# Antibody Fv variants against HPr

The target is the phosphocarrier protein HPr from Bacillota.

Target sequence: MVSKKFVIENEQGLHMRPAGVLAKAVTKFESDVTIVYEDKKINAKSLLNIIGACIKCGSEIELVCEGPDEEAALAHATELIESGLGE

Starting Fv, numbered sequentially along each chain: VH: QVQLQESGAGLVKPSETLSLTCGVAGGSASIVLWSWIRQPPGKGLEWIGEIDDGIITSYNPSLKSRVTISVDTSKSQFSLKLSSVTAADTAVYYCARTEFTDNLDYVFHYWGQGTLVTVSS VL: DIQMTQSPSILSASVGDRVTITCRASQSVYRNLAWYQQKPGKAPTLVIYDVSSLESGVPSRFSGTESGTEFTLTISSLQPDDFATYYCQQSFKFPFTFGQGTKLEIK

Predicted starting complex, target first:
């Protein structure tokens, strides 16, 4: 199990576009990928679950990866989050 | 089956506002993105912008100061306004739609037929 | 902006030929790469998404591959219907950008 914390800097939060980029990035990994936000656990492979969480600009999240490729999943997701998730 | 149709004035004077609507017929209640794309005659394609959930817009930085995309759900239409046009804005304008499925593909699945807008005195 | 550079600009070929069209991105697009076909006077149509996935109804003679930031569209045996202009497009980062196009014409 590996994890990292991020502050979401997307002006409209994790709305449909950046949520889609994140979900697509992590779906290809075998590991479970979970967003921890305000004591909730959100399936990061589900676009609908991410947008339903209403994660706003400036929010802190923790991305938790657990599985055989957990380090690769976290590294790839980190690169994309830090790039702005296409924004 | 989703069908998209652009409409609006085909001739616009320089410095005025280009205004187009895209009529939408058919489709699903799934997650949808609405986009405008243009193509100058004999040239390539340029993404203008999109509207997400009918509320959140993202625009090409090269056009951002002049472009507005909006949705009218009561008429099943979305629109493009491009202000202060010049001859460089002469192009075929396409509306397009992205439907998300489990594949999370972020591409233009449906296109309108396109409408030529000429900017000329 | 991510620049998409296609080559060649014009490709002359005969029915039955195997052809390849390449597209190079100026930075990583993380497999957010699509190919569109456009016939004169018509809107573009989606051929391939996610580098290599065929859109519904697209013949299996079309395929896509990648190597780093270079992407290739291949048509294994050209048919008359395949003569058109092809565009690659990245959908990773705003603004979404297209290659300048490759016109595939009859030799």
């Amino acid at each position: 199990m590996v994890s990292k914390k991020f502050v979401i800097e997307n002006e409209q939060g994790l709305h449909m576009r950046p949520a889609g980029v994140l979900a697509k990035a992590v779906t290809k990994f075998e590991s479970d990928v979970t967003i921890v936000y305000e004591d909730k656990k959100i399936n990061a492979k589900s676009l609908l679950n991410i947008i339903g969480a209403c994660i706003k600009c400036g929010s802190e999240i923790e991305l938790v990866c657990e599985g055989p490729d957990e380090e690769a999943a976290l590294a790839h997701a980190t690169e994309l989050i830090e790039s702005g998730l296409g924004e | 089956q989703v069908q998209l149709q652009e409409s609006g004035a085909g001739l616009v004077k320089p410095s005025e506002t280009l205004s187009l609507t895209c009529g939408v017929a058919g489709g699903s209640a799934s997650i949808v993105l609405w986009s405008w794309i243009r193509q100058p005659p004999g040239k390539g394609l340029e993404w203008i912008g999109e509207i997400d959930d009918g509320i959140i817009t993202s625009y090409n930085p090269s056009l951002k100061s002049r472009v507005t995309i909006s949705v009218d759900t009561s008429k099943s239409q979305f629109s493009l306004k491009l202000s202060s046009v010049t001859a460089a804005d002469t192009a075929v304008y396409y509306c397009a739609r992205t439907e998300f499925t489990d594949n999370l593909d972020y591409v233009f699945h449906y296109w309108g037929q396109g409408t030529l807008v000429t900017v000329s005195s | 902006d991510i620049q998409m550079t296609q080559s060649p600009s014009i490709l002359s070929a005969s029915v039955g030929d195997r052809v390849t069209i390449t597209c190079r991105a100026s930075q990583s697009v993380y497999r957010n790469l699509a190919w569109y076909q456009q016939k004169p006077g018509k809107a573009p149509t989606l051929v391939i998404y996610d580098v290599s996935s065929l859109e519904s109804g697209v013949p299996s003679r079309f395929s896509g591959t990648e190597s780093g930031t270079e992407f290739t569209l291949t048509i294994s045996s050209l048919q008359p219907d395949d003569f058109a202009t092809y565009y690659c497009q990245q959908s990773f980062k705003f603004p979404f950008t297209f290659g300048q196009g490759t016109k595939l014409e009859i030799k």

All structures and outcomes here are computed predictions, and no binding has been measured.

## Trial 1: heavy-chain L33E

Heavy-chain Leu33, in CDR-H1, rests against HPr Met16. With glutamate in its place the design ranks worse, and the starting Fv remains the template, the best design so far. The variant has no reliably predicted binding mode, but a charge probably suits the nonpolar methionine poorly.

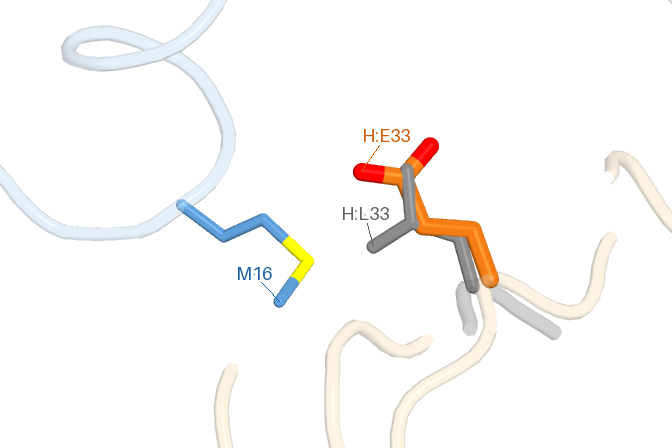
Heavy-chain L33E beside HPr Met16, with the old side chain in gray, the new one in orange and the target in blue. Each close-up shows one of several predicted models, with close polar atoms joined by dashes; some don't hold up in repeat predictions, and the text doesn't count them.

## Trial 2: light-chain D50F

Light-chain Asp50, in CDR-L2, forms a salt bridge with HPr Lys24. The phenylalanine variant ranks far worse and is set aside. Its placement on HPr is uncertain; the likely cost is the loss of a negative partner for the lysine.

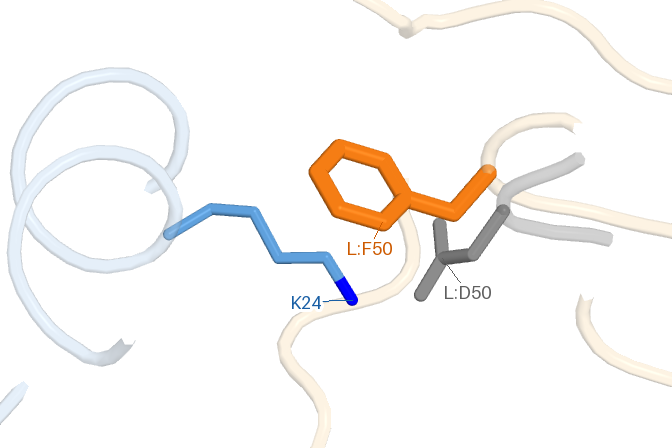
Light-chain D50F with HPr Lys24.

## Trial 3: light-chain K93T

Threonine replaces light-chain Lys93, a CDR-L3 residue lying against HPr Gly86. The design ranks worse, so lysine stays. The complex is too uncertain for contacts to be read, though a short, branched side chain may be a poor substitute for a long, flexible, positive one.

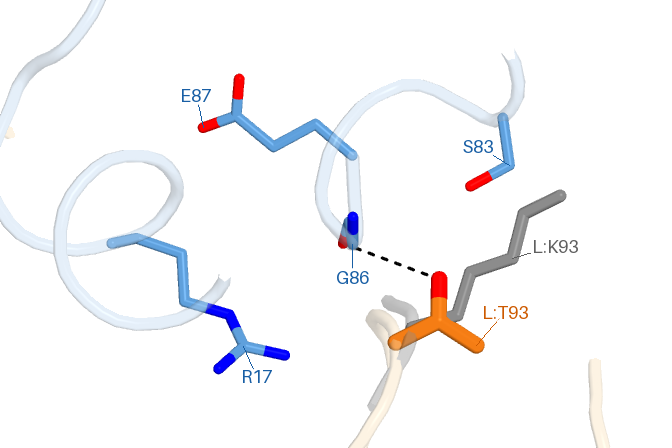
Light-chain K93T with HPr Arg17, Ser83, Gly86 and Glu87.

## Trial 4: light-chain F94Y

Light-chain Phe94, in CDR-L3, contacts HPr Arg17 and Glu87 and shares a backbone-to-backbone hydrogen bond with Gly86. On mutation to tyrosine the modelled interface improves greatly, and this variant becomes the template. Tyr94 makes the same contacts, so they do not explain the gain. Its hydroxyl may suit the charged surroundings while the ring preserves the packing.

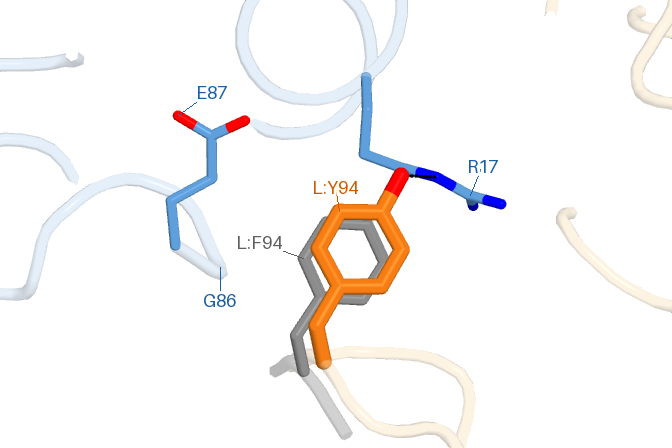
Light-chain F94Y with HPr Arg17, Gly86 and Glu87.

## Trial 5: heavy-chain I56Q

In CDR-H2, heavy-chain Ile56 sits against the HPr loop residues Gln12 and His15. Glutamine here ranks worse and is not kept. It still touches Gln12, but trades the packing against His15 for a hydrogen bond, which apparently does not repay the lost nonpolar contact.

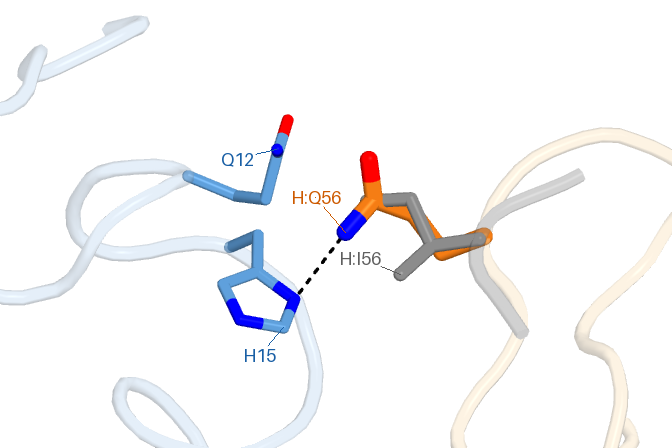
Heavy-chain I56Q with HPr Gln12 and His15.

## Trial 6: light-chain Y94E

Glutamate replaces the template's light-chain Tyr94, which lies against HPr Arg17 and Glu87. The modelled interface deteriorates, and tyrosine is retained. Glu94 keeps the backbone hydrogen bond to HPr Gly86, but loses the packing and brings a negative charge close to Glu87. Both the missing ring and repulsion may contribute.

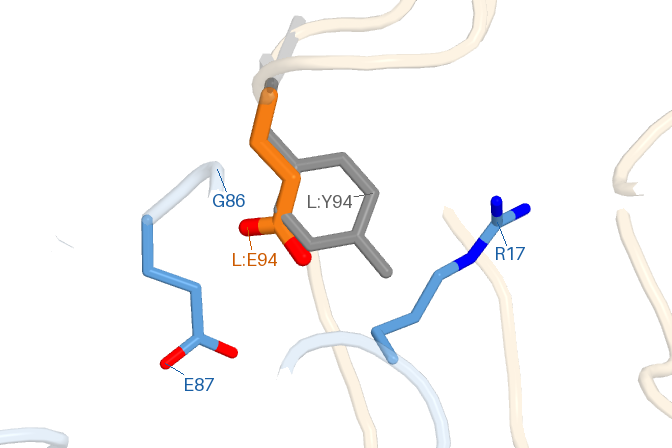
Light-chain Y94E with HPr Arg17, Gly86 and Glu87.

## Trial 7: heavy-chain V32D

Heavy-chain Val32, in CDR-H1, only grazes HPr Met16. The aspartate variant ranks worse, leaving the template unchanged. Asp32 has no consistent contact with the target. Since so little direct contact is lost, the charge may instead disturb the loop that positions heavy-chain Ile31 and Leu33.

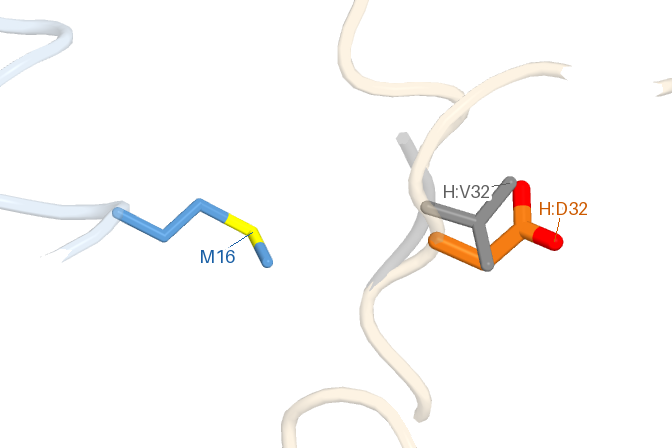
Heavy-chain V32D with HPr Met16.

## Trial 8: heavy-chain Y106F

Heavy-chain Tyr106, in CDR-H3, touches HPr Gly20 in the template. With phenylalanine the design ranks better, and the mutation is carried forward. Phe106 lies against HPr Met16 and Arg17, suggesting that the ring, without its hydroxyl, settles more easily on the methionine and the aliphatic part of the arginine.

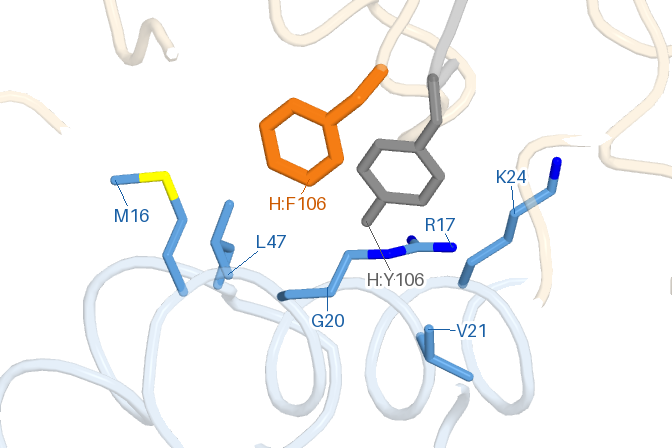
Heavy-chain Y106F with HPr Met16, Arg17, Gly20 and nearby residues.

## Trial 9: light-chain K93H

Histidine takes the place of light-chain Lys93, which contacts HPr Gly86. The modelled interface deteriorates sharply, and the template stands. His93 also touches Gly86, so the contacts leave the loss unexplained. Histidine is mostly neutral, and lysine's charge may matter near HPr's acidic C-terminal Glu87.

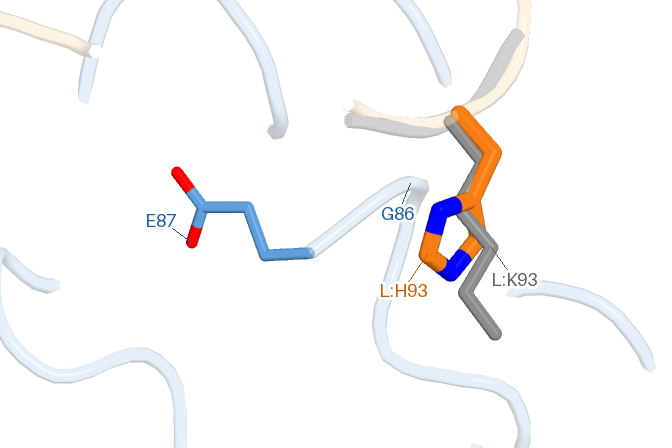
Light-chain K93H with HPr Gly86 and Glu87.

## Trial 10: light-chain K93S

The same light-chain lysine, against HPr Gly86, is shortened to serine. This variant ranks far worse and is dropped. The Gly86 contact again survives. Threonine, histidine and serine differ in shape but all lack lysine's reach and full positive charge, so one or both features probably count.

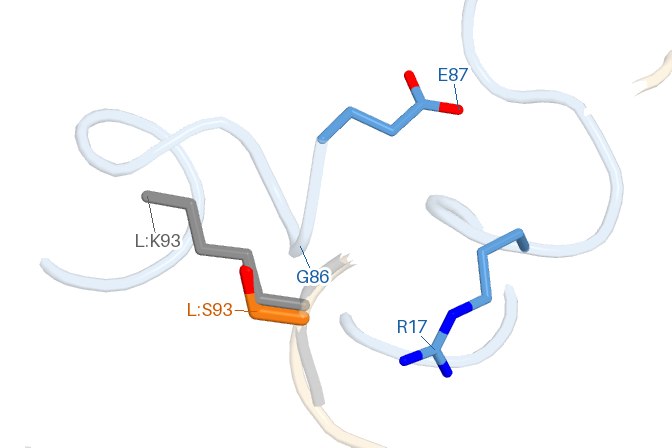
Light-chain K93S with HPr Arg17, Gly86 and Glu87.

## Trial 11: heavy-chain L33I

Heavy-chain Leu33, in contact with HPr Met16, becomes its isomer isoleucine. The ranking is essentially unchanged, and the template keeps leucine. Ile33 touches HPr Met16 and Arg17. Elsewhere, heavy-chain Asp52 gains a hydrogen bond to HPr His15, while heavy-chain Phe106 adds a backbone hydrogen bond to HPr Arg17 and contact with Leu47. These additions bring no clear benefit, and either aliphatic side chain seems adequate.

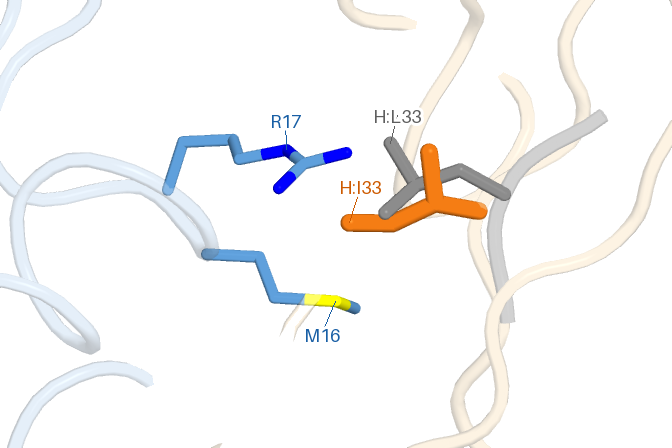
Heavy-chain L33I with HPr Met16 and Arg17.

## Trial 12: heavy-chain I56D

Aspartate replaces heavy-chain Ile56, which leans on HPr Gln12 and His15. The modelled interface deteriorates markedly, so isoleucine remains. Asp56 scarcely reaches either residue. Taken with the glutamine variant, this suggests that the position needs nonpolar bulk even though its partners are polar.

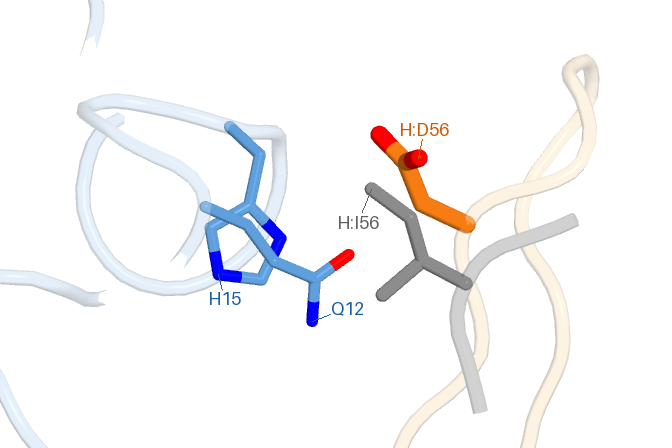
Heavy-chain I56D with HPr Gln12 and His15.

## Trial 13: heavy-chain I31Y

Heavy-chain Ile31, in CDR-H1, covers HPr Met16, Leu47 and Leu48. Tyrosine ranks about level with it and is not adopted. Tyr31 retains Met16 and Leu48 and exchanges Leu47 for HPr Ile51. This hydrophobic patch appears to accept either an aliphatic or an aromatic partner.

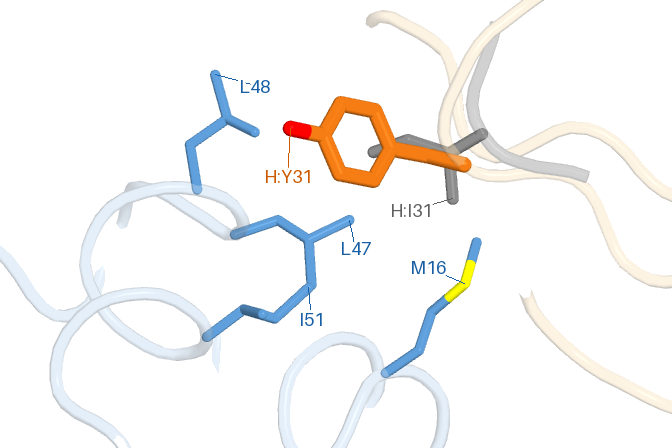
Heavy-chain I31Y with HPr Met16, Leu47, Leu48 and Ile51.

## Trial 14: heavy-chain F100I

In CDR-H3, heavy-chain Phe100 meets HPr Leu47. The isoleucine variant ranks far better and becomes the template. Ile100 keeps the Leu47 contact, while HPr Lys24 gains a backbone hydrogen bond with heavy-chain Asn103 and loses its hydrogen bond to light-chain Asn32. The smaller side chain may let CDR-H3 seat more favorably against the helix carrying Lys24.

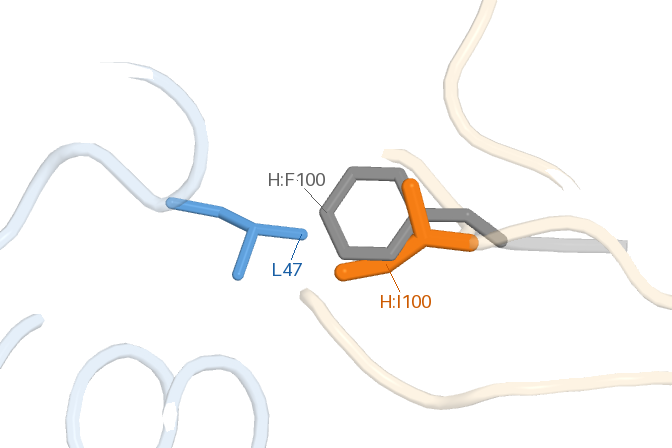
Heavy-chain F100I with HPr Leu47.

## Trial 15: heavy-chain L104F

Heavy-chain Leu104, also in CDR-H3, lies along an HPr helix at Ala23, Lys24 and Thr27. With phenylalanine the modelled interface neither clearly improves nor deteriorates, and leucine stays. Phe104 preserves these contacts and also reaches HPr Leu47, so the site seems to have room for a ring without rewarding it.

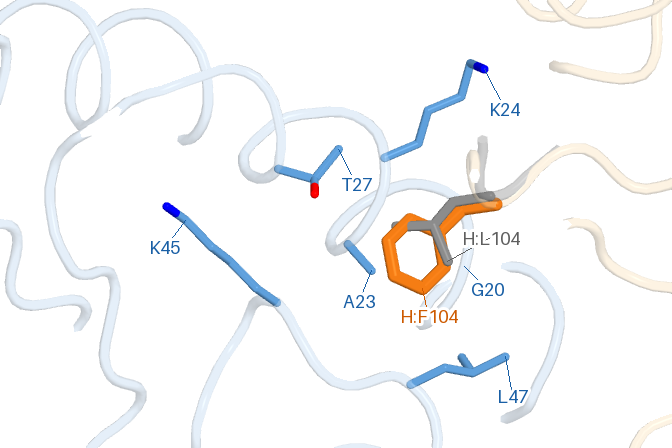
Heavy-chain L104F with HPr Ala23, Lys24, Thr27, Leu47 and nearby residues.

## Light-chain F94Y with heavy-chain F100I/Y106F

The best design of the series combines light-chain F94Y with heavy-chain F100I/Y106F. It ranks far better than the starting Fv, and its interface is predicted with confidence.

Final sequence: VH: QVQLQESGAGLVKPSETLSLTCGVAGGSASIVLWSWIRQPPGKGLEWIGEIDDGIITSYNPSLKSRVTISVDTSKSQFSLKLSSVTAADTAVYYCARTEITDNLDFVFHYWGQGTLVTVSS VL: DIQMTQSPSILSASVGDRVTITCRASQSVYRNLAWYQQKPGKAPTLVIYDVSSLESGVPSRFSGTESGTEFTLTISSLQPDDFATYYCQQSFKYPFTFGQGTKLEIK

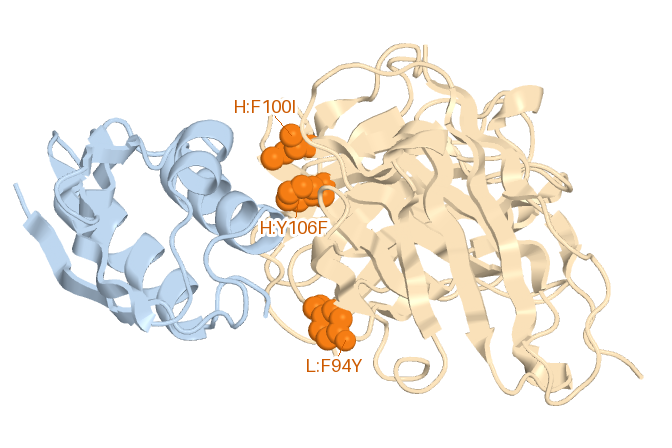
The final complex, with HPr in pale blue, the Fv in pale orange and the side chains of light-chain F94Y and heavy-chain F100I/Y106F as orange spheres.

## What the predictions favor against HPr

The predictions favor nonpolar heavy-chain side chains over HPr Met16, Leu47 and Leu48: isoleucine or the tyrosine ring at 31, leucine or isoleucine at 33, isoleucine over phenylalanine at 100, and phenylalanine over tyrosine at 106. Heavy-chain Ile56 suits the HPr loop at Gln12 and His15, and either leucine or phenylalanine at heavy-chain 104 covers the adjoining helix.

HPr's basic residues take acidic partners in the final model, Arg17 pairing with heavy-chain Glu50, and Lys24 with light-chain Asp50 and heavy-chain Asp105. Light-chain Tyr30 and Phe92, not varied here, cover the surface around HPr Leu80. Near the target's C-terminus, the preferred light-chain residues are lysine at 93 and tyrosine at 94, whose backbone bonds to HPr Gly86.

The predictions argue against acidic residues at heavy-chain 32, 33 and 56 or light-chain 94, glutamine at heavy-chain 56, phenylalanine in place of light-chain Asp50, and shorter, neutral replacements for light-chain Lys93. They favor side chains matched in size and polarity to their surroundings, and added contacts alone do not ensure a better rank.